The target was a sugar phosphate isomerase from Bacilli.

Target sequence: MKIAVIQASTQISKNELIFEETKRAVARHGYEVLNFGVTVEESELSYIQVSIAVGLLLNSGAVDFVVTGCSSGVGMSIACNTLPNVISGYLPTPTDAFLFGRINNGNCASLPLGLNFGWAGELNLRFTLEKLFEEPFNTGYPEESAERKKRDAELFKAIKSFSHHGIVEILSQLDGAVINPVLQKQDLVEFLLRNGTNTDISNYLIEQTKHLNYGR

Starting minibinder sequence: SEAEELKKADPNSAENHVALVEYYAEEGDDEKLAEAAQDYLDTFGDGYDANKVLRAFMVSYMRTGDEDQLMATAERYAEVTGDDSFLELLN

All structures and binding outcomes here were predicted from computed models of the interface, and none was measured.

The first mutant was E22→D, in the binder's second helix, where E22 formed a salt bridge with the target's R194 and a hydrogen bond with its N195. Basically, E22→D pushed predicted binding downward, and the starting design remained the incumbent. D22 only grazed R194, and the binder's R55 lost its hydrogen bond to the backbone of target L193. Aspartate keeps the charge but is one methylene shorter, which probably left its carboxylate out of reach of both partners.

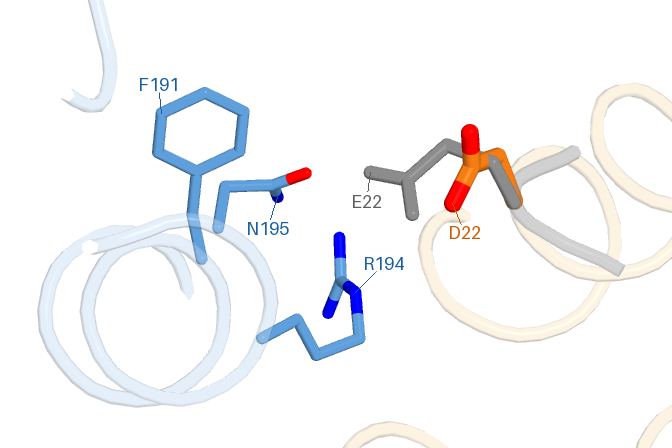
E22→D near target F191, R194 and N195, with the old side chain in gray, the new one in orange and target residues in blue. Only one of the repeated predictions is pictured each time, with dashes for its possible hydrogen bonds; some don't hold up in repeat predictions, and the text doesn't count them.

F86→M changed the binder's sixth helix, where the phenylalanine lay against target S202 and I206. In the models, this mutant outperformed the incumbent and took its place. M86 kept the contact with I206 but not the one with S202. A flexible hydrophobic chain may have fitted against the isoleucine more comfortably than the phenyl ring did, though the contacts alone did not explain the gain.

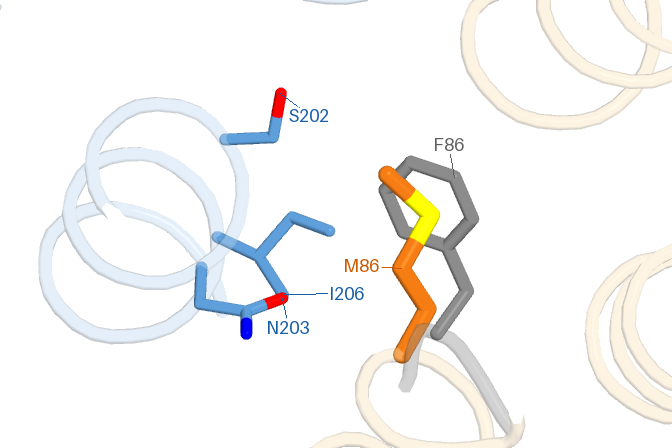
F86→M beside target S202, N203 and I206.

E22→D was then made on the M86 background, where the glutamate still engaged target R194 and N195. Predicted affinity worsened, and the substitution was dropped. D22 had no lasting contact with the target, and binder A56 came away from R194. Binder M62 and L90 picked up packing on target L193 and I206, respectively, but this apparently did not make up for the lost polar pairing.

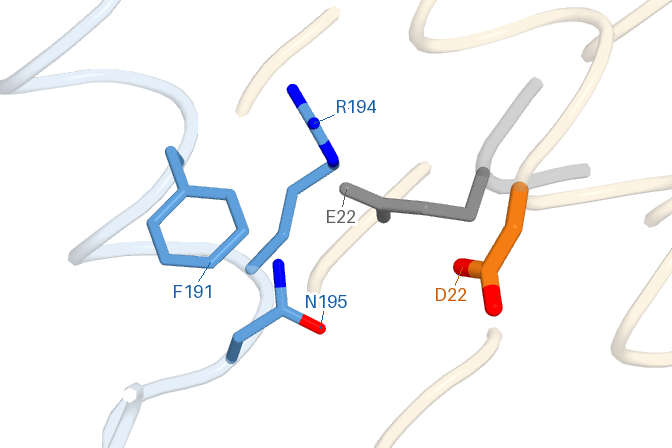
E22→D on the M86 background, with target F191, R194 and N195.

L89→I also fell in the sixth helix. The leucine packed against target N203, and its backbone was hydrogen-bonded to target K210. With L89→I in place, modelled binding was stronger than for the incumbent, so I89 was carried forward alongside M86. The isoleucine preserved both interactions and also reached target I206 and E207, while binder L90 settled against I206. Moving the side chain's branch closer to the backbone seemed to give a closer fit along this target helix.

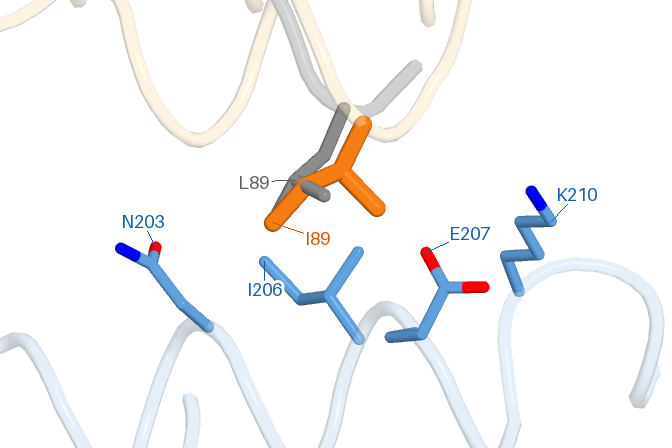
L89→I with target N203, I206, E207 and K210.

E22→D came up again, now in the design carrying M86 and I89, with E22 still bonded to target R194 and N195. The variant looked like a worse binder than the incumbent in the prediction and was not kept. D22 made only a faint contact with N195. The same result on three backgrounds suggested that this position needed reach as well as charge.

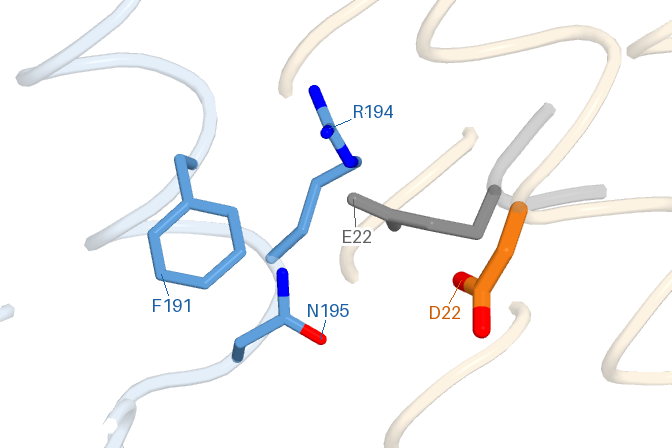
E22→D on the M86 and I89 background, with target F191, R194 and N195.

L41→F altered a residue in the binder's third helix that had no persistent target contact. It sent predicted binding sharply downward, and the incumbent stayed. F41 did not engage the target either, yet binder E22 lost its bonds to R194 and N195, and binder S85 lost a hydrogen bond to N203. Binder E26 formed a salt bridge with R194 instead. The larger ring may have disturbed the packing between the binder's helices and shifted the face they presented.

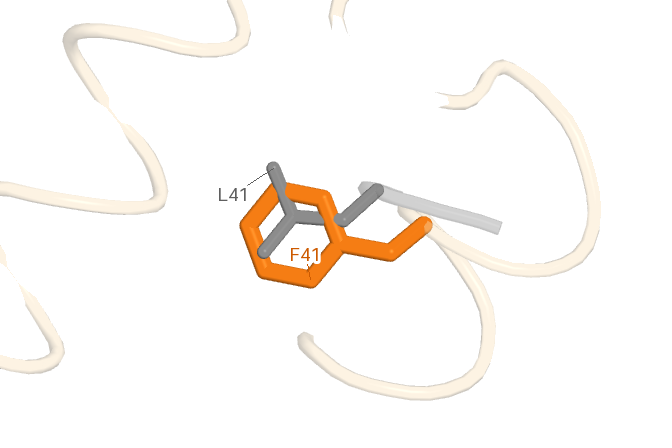
L41→F, with no target residue near enough to be shown.

Y40→F removed a hydroxyl from the neighbouring binder residue, which likewise made no regular contact with the target. The mutant underperformed the incumbent by a wide margin in the models and was discarded. It could not be placed on the target with confidence, so there were no new contacts to interpret. The hydroxyl might have supported the binder's own fold, but the interface offered no explanation.

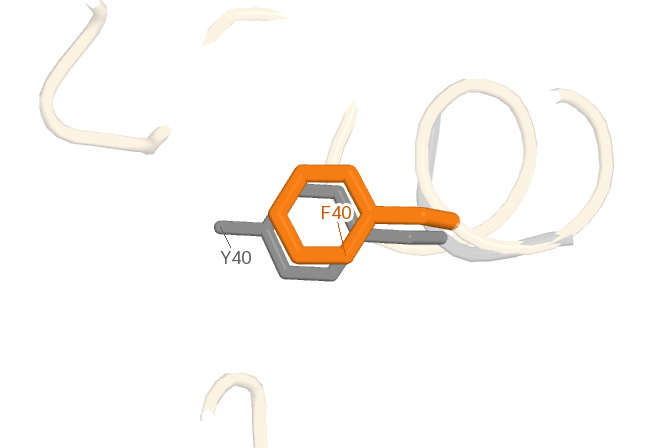
Y40→F, overlaid on the incumbent's pose, with no target residue near enough to be shown.

M86→W returned to the sixth helix, where the methionine rested on target I206. Computed affinity improved, and the design with W86 and I89 became the incumbent. The tryptophan packed on target L193 as well as I206. Its broad indole ring probably covered more of this hydrophobic patch than either methionine or phenylalanine had. Since both replacements had been gains, the fit of the side chain seemed to matter more than whether it was aromatic.

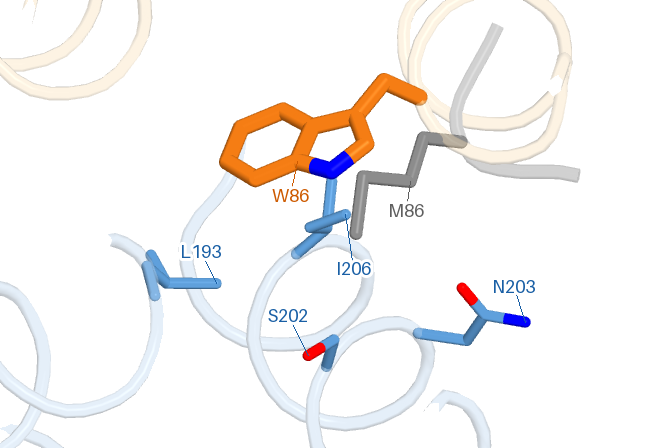
M86→W among target L193, S202, N203 and I206.

K52→D reversed a charge in the binder's fourth helix, where the lysine sat close to the similarly charged K2 of the target. With K52→D in place, binding was predicted to be much weaker than for the incumbent, which was retained. D52 merely brushed target R194, and binder R55 lost its hydrogen bond to the backbone of target G196. Removing an apparent repulsion had therefore brought no net benefit. The aspartate may have drawn nearby R55 away from the target, or its poor helix propensity may have unsettled this segment.

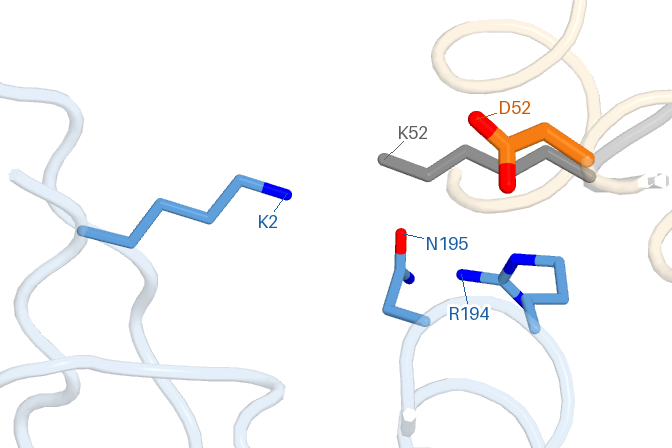
K52→D with target K2, R194 and N195.

R63→L, further along the fourth helix, replaced an arginine that formed a salt bridge with target E190. In the models, the variant looked like a far worse binder than the incumbent, and it was set aside. L63 packed on target E190, Y214 and R216, but binder E22 lost its bonds to R194 and N195, and binder K52 moved away from K2. A branched hydrophobic group among these largely polar residues may have nudged the binder out of position, with the lost salt bridge possibly adding to the cost.

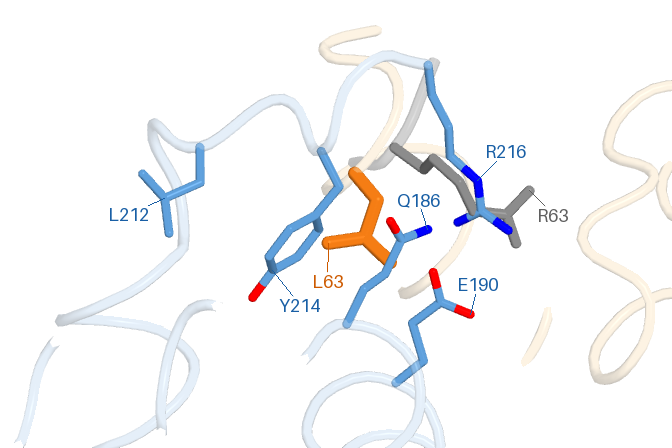
R63→L with target Q186, E190, L212, Y214 and R216.

A56→L enlarged a fourth-helix residue whose methyl group lay against target R194. The substitution drove predicted binding steeply down and was not carried forward. No reliable bound arrangement emerged. The likeliest reading was that leucine did not fit in the space beside R194, which binder E22, A25, R55 and V59 also bordered.

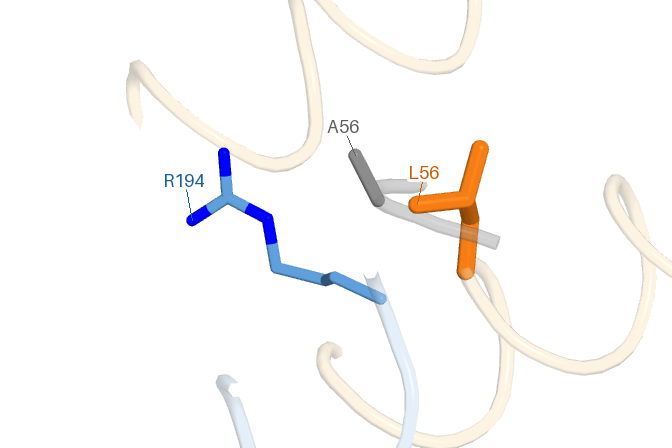
A56→L next to target R194.

V59→L, one helical turn away, changed a binder valine that nestled against target E190, L193 and R194. This mutant's predicted binding fell far short of the incumbent's, and V59 was kept. The models did not settle on a trustworthy complex. Leucine is only one carbon larger, but it branches further out, and in such a central position that could have been enough to hold the helices apart.

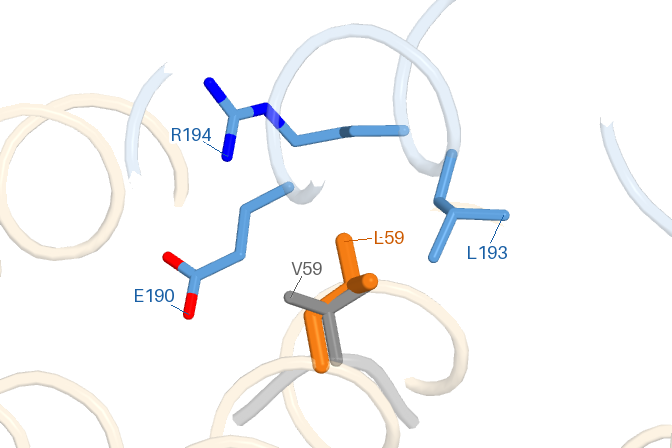
V59→L with target E190, L193 and R194.

S85→Y replaced a serine in the binder's sixth helix that lightly touched target N203. Predicted affinity worsened greatly, leaving the incumbent unchanged. The mutant's position on the target was too uncertain for contacts to be assigned. A bulky ring here may have collided with the target helix on which binder W86 and I89 rested.

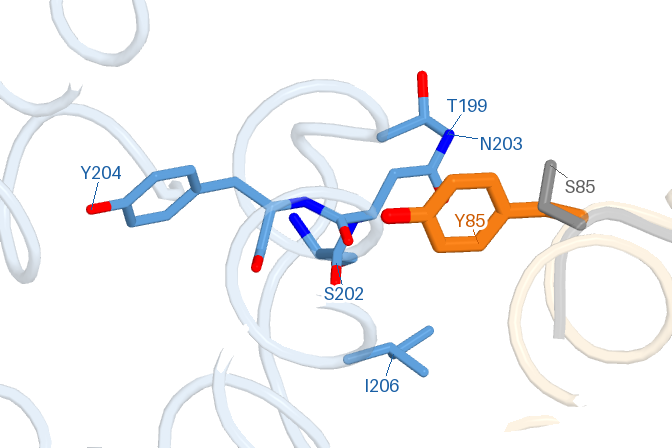
S85→Y, overlaid on the incumbent's pose, with target T199, S202, N203, Y204 and I206.

E26→R + R63→G changed two binder helices at once. E26, in the second, had only glancing contacts with target L34, F191 and R194, while R63, in the fourth, held the salt bridge to target E190. With both substitutions in place, modelled binding was stronger than for the incumbent, and both were carried forward. R26 packed on L34 and hydrogen-bonded to the backbone of N35, on a target strand. G63 only skimmed E190, N213, Y214 and R216, while binder D30 and T64 gained packing on R216.

The long arginine may have added a foothold on the strand, and glycine may have made room for the target's C-terminal tail where leucine had not. Neither substitution was tested alone, so the credit could not be divided. The pair did show that the salt bridge to E190 was dispensable in this setting.

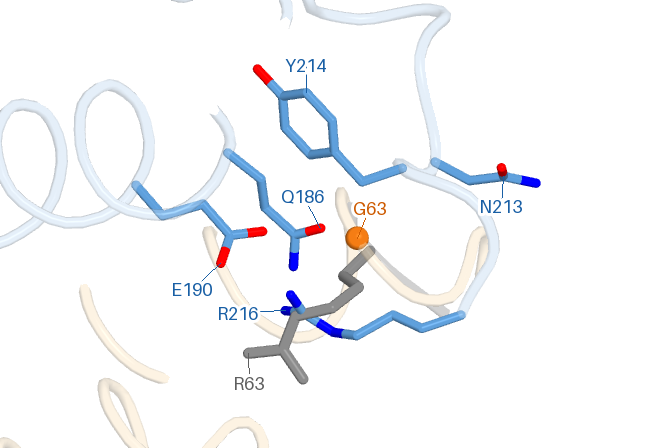
R63→G, from the double mutant, with target Q186, E190, N213, Y214 and R216.

E22→Q kept the length of the binder's glutamate but removed its charge, at the position that paired with target R194 and N195. The variant was predicted to be a worse binder than the incumbent, so E22 stayed. Q22 hydrogen-bonded to both residues but could not form the salt bridge. Binder D30 also lost its packing on R216, and K52 moved away from K2. Taken with the aspartate mutants, this suggested that the site needed both glutamate's length and its negative charge.

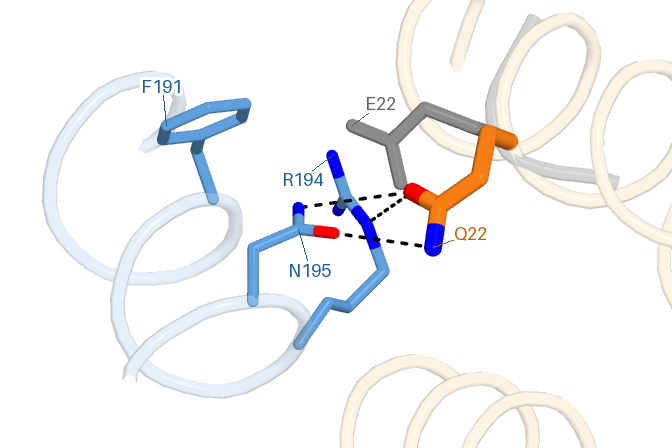
E22→Q with target F191, R194 and N195.

The best design overall carried E26→R + R63→G + F86→W + L89→I. It was predicted to bind far better than the starting design, with a confidently modelled interface.

Final sequence: SEAEELKKADPNSAENHVALVEYYAREGDDEKLAEAAQDYLDTFGDGYDANKVLRAFMVSYMGTGDEDQLMATAERYAEVTGDDSWLEILN

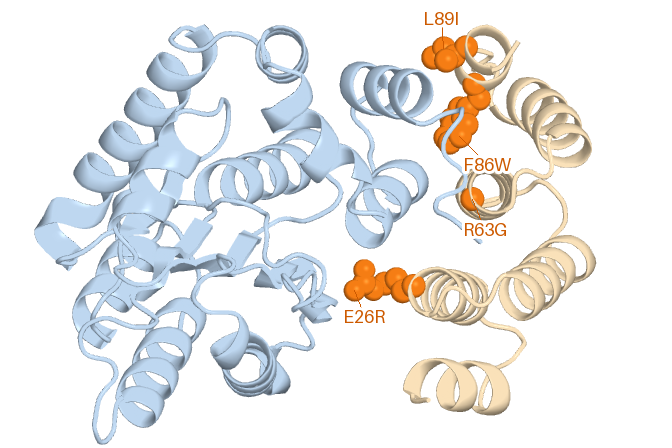
The final complex, with the target in pale blue, the binder in pale orange and side chains that differ from the start as orange spheres.

The predictions favored a binder built around target R194. That meant glutamate at binder position 22 to pair with R194 and N195, R55 to hydrogen-bond to the backbone of target L193, R194 and G196, and compact side chains nearby at A25, A56 and V59. On the adjoining patch, they favored hydrophobic residues of the right shape, with W86 spanning target L193 and I206, I89 lying along N203, I206 and E207 while its backbone bonded to K210, and L90 also covering I206. At the edges, R26 and G63 were favored as a pair, in a design where R26 reached target L34 and N35, and binder D30 formed a salt bridge with R216.

The predictions disfavored shortening or neutralizing E22, leucine at 56, 59 or 63, tyrosine at 85, and aspartate at 52, despite the positive charge nearby. They also disfavored phenylalanine at 40 or 41, where even conservative substitutions away from the interface carried a large predicted cost.